Student: The target is a carrier domain-containing protein from Ereboglobus, possibly just one domain of it: MSPQQPDTNPSEKLSRYEPEVREAYARYCETGDVDAVQIVIIAMVREHLPKPSDAPITDEQKLVEDLGYDSLAVAEVVFAIEDTFGLRIETSEIMQISTVGSLKEFIAKKLGPKNE

The starting design is an antibody Fv, numbered sequentially along each chain: VH: EVQLQESGPSLVKPSQTLSLTCSVTGDSIFLHEWSWIRKFPGNKLEYMGYIAVDGGPKYHPSLKSRISITRDTSKNQHYLQLSSVTTEDTATYYCANATMRYWGEGTLVTVSA VL: DIVLTQSPATLSVTPGDSVSLSCRASQSVLFFLHWYQQKSHESPRLLIKYTALKASGIPSRFSGSGSGTDFTLSINSVETEDFGMYFCQQDFEGTATFGGGTKLEIK

Computed backbone of the complex, before any changes:
Amino acid sequence: MSPQQPDTNPSEKLSRYEPEVREAYARYCETGDVDAVQIVIIAMVREHLPKPSDAPITDEQKLVEDLGYDSLAVAEVVFAIEDTFGLRIETSEIMQISTVGSLKEFIAKKLGPKNE
Amino acid sequence: EVQLQESGPSLVKPSQTLSLTCSVTGDSIFLHEWSWIRKFPGNKLEYMGYIAVDGGPKYHPSLKSRISITRDTSKNQHYLQLSSVTTEDTATYYCANATMRYWGEGTLVTVSA
Amino acid sequence: DIVLTQSPATLSVTPGDSVSLSCRASQSVLFFLHWYQQKSHESPRLLIKYTALKASGIPSRFSGSGSGTDFTLSINSVETEDFGMYFCQQDFEGTATFGGGTKLEIK
Repeated sequence: MSPQQPDTNPSEKLSRYEPEVREAYARYCETGDVDAVQIVIIAMVREHLPKPSDAPITDEQKLVEDLGYDSLAVAEVVFAIEDTFGLRIETSEIMQISTVGSLKEFIAKKLGPKNE
Repeated sequence: EVQLQESGPSLVKPSQTLSLTCSVTGDSIFLHEWSWIRKFPGNKLEYMGYIAVDGGPKYHPSLKSRISITRDTSKNQHYLQLSSVTTEDTATYYCANATMRYWGEGTLVTVSA
Repeated sequence: DIVLTQSPATLSVTPGDSVSLSCRASQSVLFFLHWYQQKSHESPRLLIKYTALKASGIPSRFSGSGSGTDFTLSINSVETEDFGMYFCQQDFEGTATFGGGTKLEIK
């Protein structure tokens, strides 16, 4: 394992996730494919459900009202996202995110290349 | 494992520009956000700012007129410039990732005539 | 600016003791309160994010609690490697700010 080399170990951060999720993260790290990030975000939202569930997660679902997120669950998923993608999510931004779709859109916008 | 290392001069004269480099290994800086923090004598820590994924910086308001955080993704480095320094800018300067989980070793910069 | 006041300034203990370190904010920061450790001649190390979430690799003896303005870092059964400085930090509103630190030292 070569954790010291850039881009040679992108999937290790998500070792507990399904292979599809790890592959999507690796694709993002290798190519900047922001659409692959959507797969990772959904997996992270599922992982941090206060009441575990295999039910489909849709963009229209509200994190708090529909998925049962409380302050701790929000903090957990935000921390996981910040750590995985190496970015800072401002408090004002966290407070504006209400649905799974708005979370996905927000992260994609944060990570999208403005110069591409 | 992500590793960060600060480099630059340890002594800077008042009114000059302090310039520091953060070299990152174990991850690419292109798709991530990176921060600068300083620790004054007396253990006072100050968050200085960060550079976002899109290359746009965000700065502490008190430093906004004097600070520049930039990057060079081809060298896997990001940079701090602080202009018009005074003796009150003497501190240990750290670079860190956006979540401040990974920190550099820190470099002491003394501002003195 | 939100001021974070840490107490006590110094805490002298024997290895094996359990301790609590306090951080009080001048106004509510909700759960946006984080803890760092800095040992002599080392860089700061993230311990706890968002009040209670241990960073990867942090021993189970560390835990965080609190909300709003009053936060606590607890260390169950202090070990010799735990001595050093502990800082709280908030990023709820305005510029992120740090507390003045608590020095944990051997009695």

How does it sit?

Tutor: The light chain covers the target's helical stretch from Ser71 to Glu82, plus Thr91 and Ile94. The heavy chain holds the target's Gly86–Glu90 loop and reaches Tyr28, Cys29, Asp83 and Lys110. All structures and binding outcomes here are computed, with none measured. The best design so far serves as the template for each variant.

Student: What happens with heavy E33D + light L53K?

Tutor: It scores level with the template, which stays. The shorter heavy Asp33 loses the salt bridge to target Lys110 but keeps its hydrogen bonds to the Gly86 and Arg88 backbone. Light Lys53 still lies against target Glu76 and Phe79, though it leaves Ala75. That salt bridge may be dispensable, or new contacts in the shifted pose may compensate.

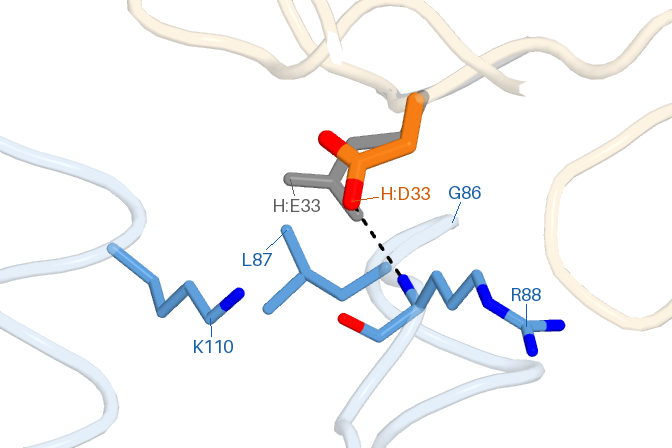
Heavy E33D beside target Gly86, Leu87, Arg88 and Lys110, with the old side chain gray, the new one orange and the target blue. Each close-up shows one of several predicted models, with close polar atoms joined by dashes; only those that persist from model to model count as bonds in the text.

Student: And heavy H32Q?

Tutor: This scores above the template and replaces it. Heavy His32 rests on target Gly86, whereas Gln32 only grazes Tyr28. The pose moves, bringing heavy Tyr50 against target Glu90 and heavy Leu31 off Tyr28. Glutamine's own contacts don't explain the gain.

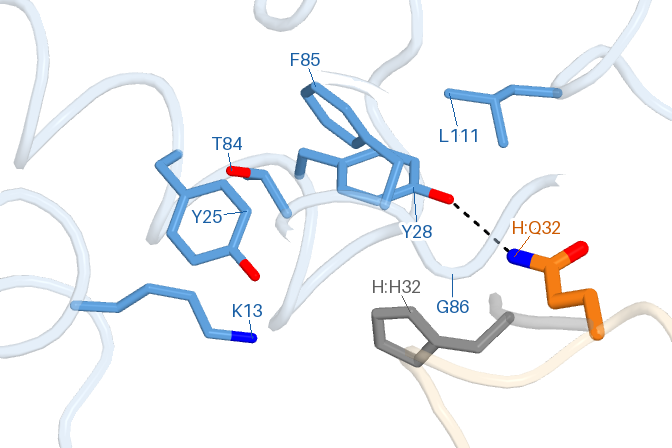
Heavy H32Q with target Tyr28, Phe85 and Gly86.

Student: What about heavy R101G + light F92Y?

Tutor: The pair falls below the template and is dropped. Glycine cannot replace heavy Arg101's salt bridge to target Asp83, while light Tyr92 meets target Thr91 as phenylalanine does. The lost charge pair is the likelier cause, though the pose also shifts.

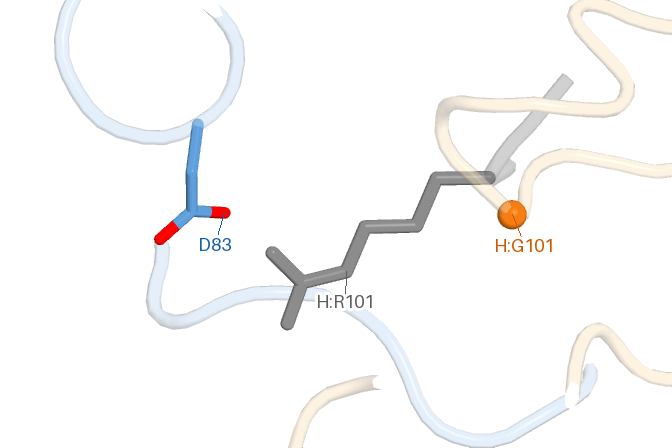
Heavy R101G near target Asp83.

Student: How does heavy I29V + F30T do?

Tutor: It scores about the same, so the template stands. Heavy Val29 keeps isoleucine's contact with target Cys29. Heavy Thr30 gives up the ring's contact there but makes a backbone hydrogen bond with target Gly86, perhaps an even trade.

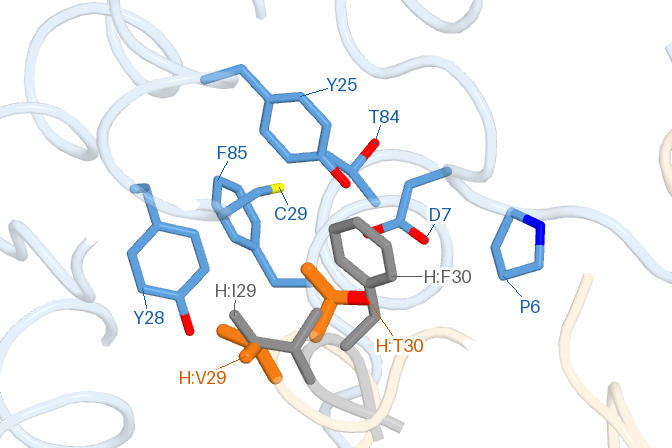
Heavy I29V + F30T with target Tyr28, Cys29 and Phe85.

Student: Take heavy F30G + D54P with light L30F + F32L.

Tutor: That scores below the template and is set aside. Heavy Gly30 loses target Cys29, and light Leu32 keeps only Thr91 of the Thr91, Ile94 and Met95 patch that phenylalanine covers. Heavy Pro54 gains target Lys110, while light Phe30 finds no lasting partner. Removing two rings plausibly costs hydrophobic contact, but no mutation is isolated.

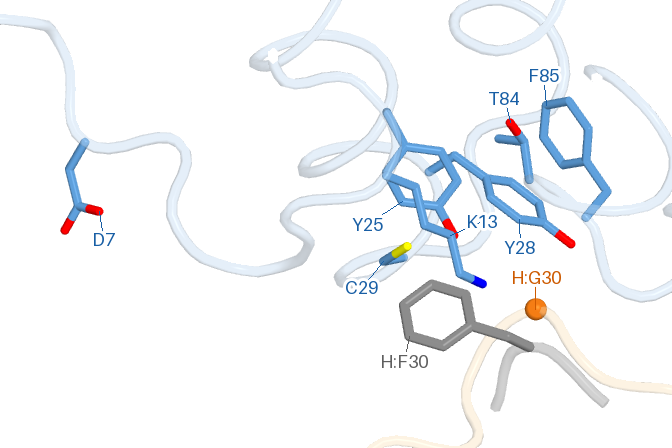
Heavy F30G with target Tyr28, Cys29 and Phe85.

Student: Does heavy G26N change anything?

Tutor: It ties with the template, which is kept. The pose shifts, but neither glycine nor asparagine holds a contact with the target here.

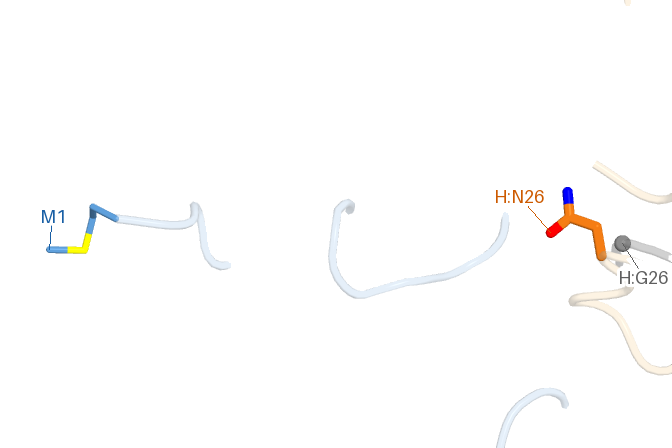
Heavy G26N with target Met1.

Student: What of heavy I29L + A98P with light F31Q + Y50L?

Tutor: It scores far below the template and is discarded. No reliable pose emerges, so I can only describe what is replaced. Light Phe31 covers target Ser71 and Ala75. Light Tyr50 lies across Ala75, Val78 and Phe79 and hydrogen-bonds to Glu82, a bond leucine's side chain cannot make. Heavy Ile29 and Ala98 touch target Cys29 and Arg88 respectively. Losing both rings on the helix could be responsible, as could proline constraining CDR-H3.

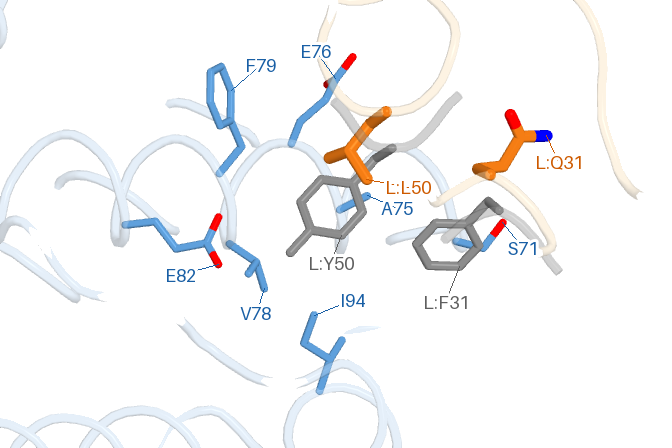
Light F31Q + Y50L with target Ser71, Ala75, Val78, Phe79 and Glu82.

Student: And light F32Y + A96D?

Tutor: This comes in above the template and takes its place. Light Tyr32 keeps a ring on target Thr91 and Ile94, without Met95. Light Asp96 forms a salt bridge to target Arg88, where alanine makes no lasting contact. Meanwhile light Asp91 loses its bridge to that arginine, and light Lys49 loses its bridge to target Glu82. Position 96 may place the acid better, though tyrosine could contribute too.

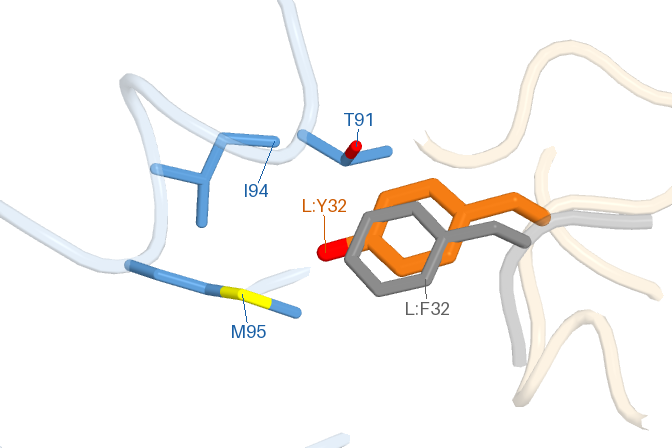
Light F32Y with target Thr91, Ile94 and Met95.

Student: What does heavy E33I + light Y32F give?

Tutor: It lands far below the template, which stays. Heavy Ile33 touches target Leu87 and Arg88 but cannot make glutamate's hydrogen bond to the Arg88 backbone. Light Phe32 regains target Met95 and is a residue earlier templates carry, so suspicion falls mainly on losing the polar group at heavy 33.

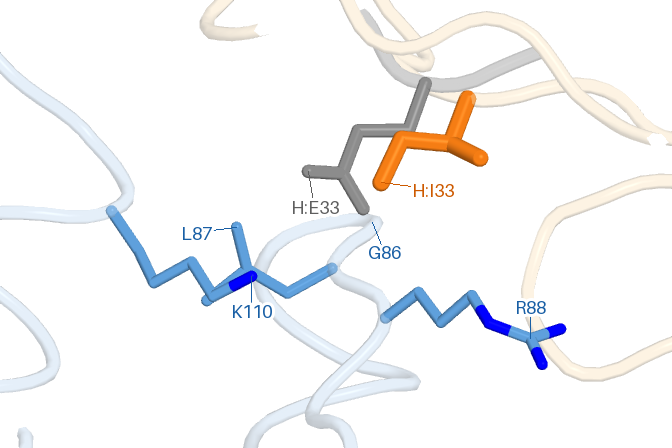
Heavy E33I with target Gly86, Leu87, Arg88 and Lys110.

Student: How about heavy V53L + light D91S?

Tutor: It scores above the template and becomes the new one. Heavy Leu53 keeps valine's contact with target Leu87 but leaves Lys110 and Lys114. Light Asp91 only skims the target by now, whereas Ser91 makes a backbone hydrogen bond to target Thr91, as does neighboring light Phe92 in place of Glu93. With light Asp96 serving target Arg88, a second acid may be unnecessary, although the credit cannot be divided.

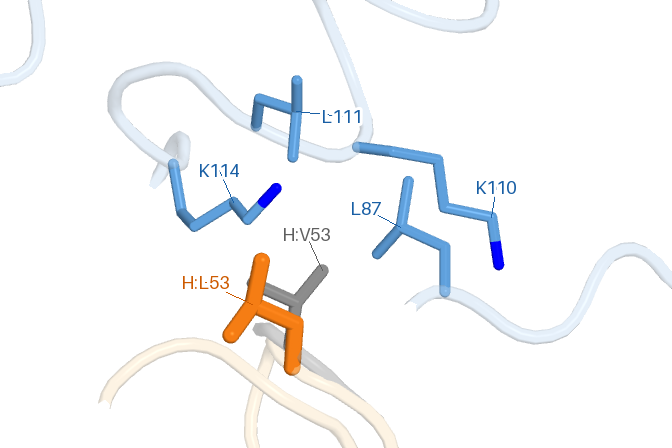
Heavy V53L with target Leu87, Lys110, Leu111 and Lys114.

Student: And light K54R?

Tutor: It scores even with the template and isn't adopted. Both side chains are positive and only brush target Phe79.

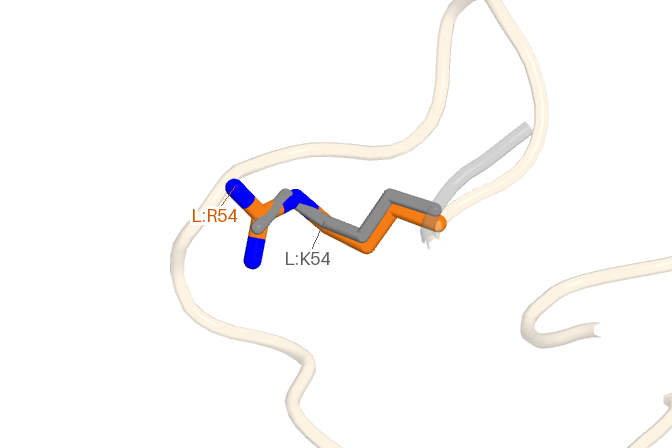
Light K54R, with no target residue close enough to draw.

Student: What about light F31I + A52S?

Tutor: The result is level, leaving the template unchanged. Light Ile31 makes only glancing contact with target Ser71 and Ala75, where phenylalanine sits snugly, and light Ser52 just reaches target Leu72. Light Tyr32 also slips off target Ile94. These losses don't explain a tie, but the ring at light 31 seems replaceable.

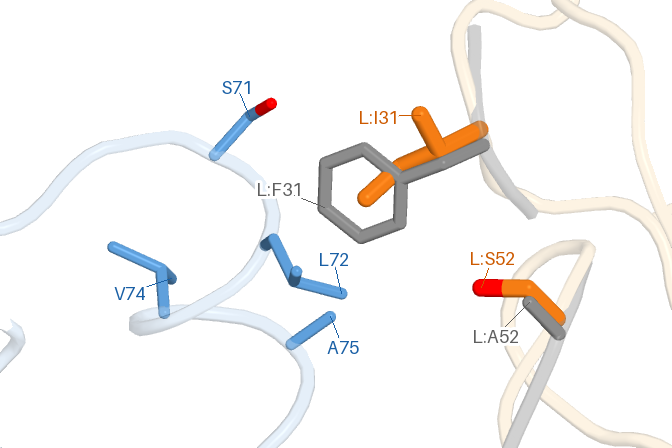
Light F31I + A52S with target Ser71, Leu72 and Ala75.

Student: Consider heavy L31R + T99S with light A52S + S91T.

Tutor: This scores above the template and is carried forward. Heavy Leu31 hardly meets target Tyr28, whereas Arg31 lies along Leu111 and Lys114 and hydrogen-bonds to the Leu111 and Gly112 backbone. Arginine's reach and hydrogen-bond donors suit the carbonyls at a helix end. Heavy Ser99 keeps target Glu82 and trades Arg88 for Gly86. Light Thr91 preserves the backbone bond to target Thr91, and light Ser52 grazes Leu72. Arginine makes the clearest new contacts, but its share is uncertain.

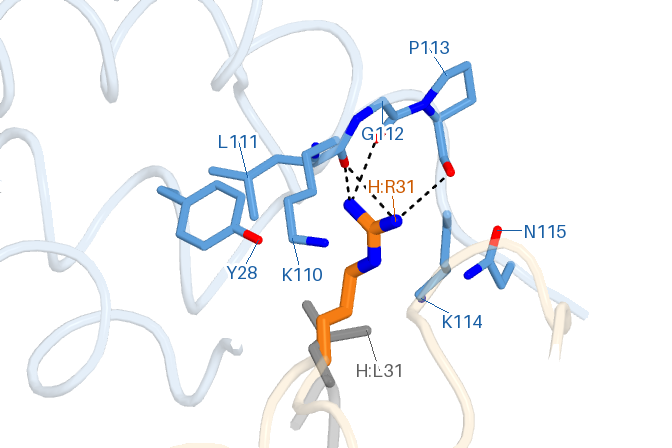
Heavy L31R with target Tyr28, Leu111, Gly112 and Lys114.

Student: What happens with heavy F30L + R31K?

Tutor: It scores about level, and the template holds. Heavy Leu30 leaves the ring's site on target Tyr28, Cys29 and Gly32. Heavy Lys31 abandons Leu111 and Gly112 to hydrogen-bond with the target's Cys29 backbone. Apparently a long basic side chain can find another partner here.

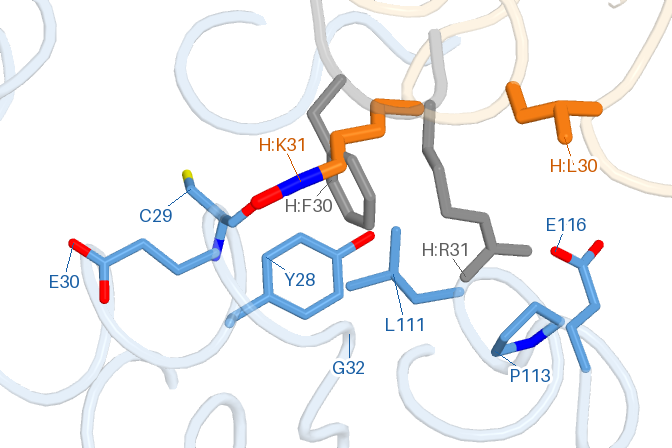
Heavy F30L + R31K with target Tyr28, Cys29, Gly32 and Leu111.

Student: And heavy F30M + E33F + Y50Q with light Y32M?

Tutor: It scores far below the template and is not kept. Heavy Phe33 retains the backbone bond with target Gly86 but loses the Arg88 hydrogen bond and Lys110 salt bridge. Heavy Gln50 scarcely reaches target Arg88 and Glu90, losing tyrosine's hydrogen bond to the latter. Heavy Met30 moves from the Tyr28 patch to target Lys114, and light Met32 lets go of Ile94. Any could matter, though a nonpolar heavy 33 again accompanies a large drop.

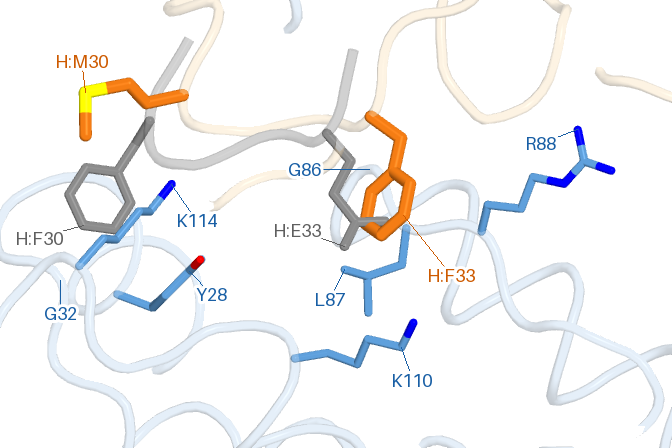
Heavy F30M + E33F with target Tyr28, Gly86, Arg88, Lys110 and Lys114.

Student: Which design comes out best overall?

Tutor: The one with heavy L31R + H32Q + V53L + T99S and light F32Y + A52S + D91T + A96D. It scores far above the start, with a confidently predicted interface: VH: EVQLQESGPSLVKPSQTLSLTCSVTGDSIFRQEWSWIRKFPGNKLEYMGYIALDGGPKYHPSLKSRISITRDTSKNQHYLQLSSVTTEDTATYYCANASMRYWGEGTLVTVSA VL: DIVLTQSPATLSVTPGDSVSLSCRASQSVLFYLHWYQQKSHESPRLLIKYTSLKASGIPSRFSGSGSGTDFTLSINSVETEDFGMYFCQQTFEGTDTFGGGTKLEIK

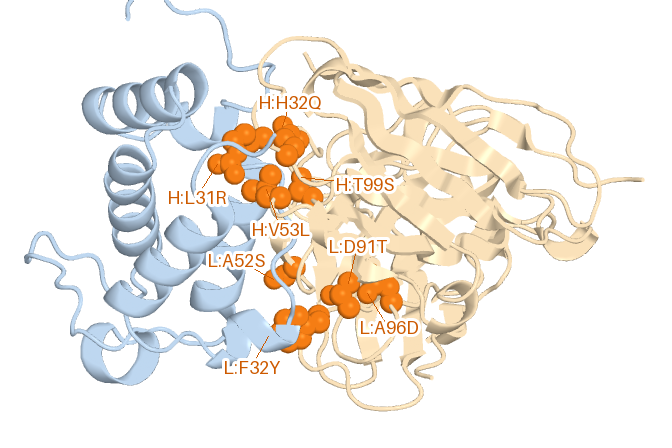
The whole final complex, target pale blue and binder pale orange, with side chains that differ from the start as orange spheres.

Student: So what does this target want from a binder?

Tutor: The predictions favor a polar grip on its Gly86–Glu90 loop: an acid at heavy 33 bonding to the backbone, light Asp96 pairing with Arg88, and heavy Tyr50 bonding to Glu90. They favor rings on the hydrophobic surfaces, with light Tyr50 over target Ala75, Val78 and Phe79, and an aromatic at light 32 over Thr91 and Ile94. Heavy Arg101 answers target Asp83. The preferred design also has glutamine at heavy 32, a long basic residue at heavy 31 and a small, neutral hydroxyl side chain at light 91.

Heavy 26 and 30 and light 31 and 54 look more tolerant. The predictions argue against a nonpolar heavy 33, removing heavy Arg101, or stripping several interface rings at once, though each warning rests on mutations made in combination.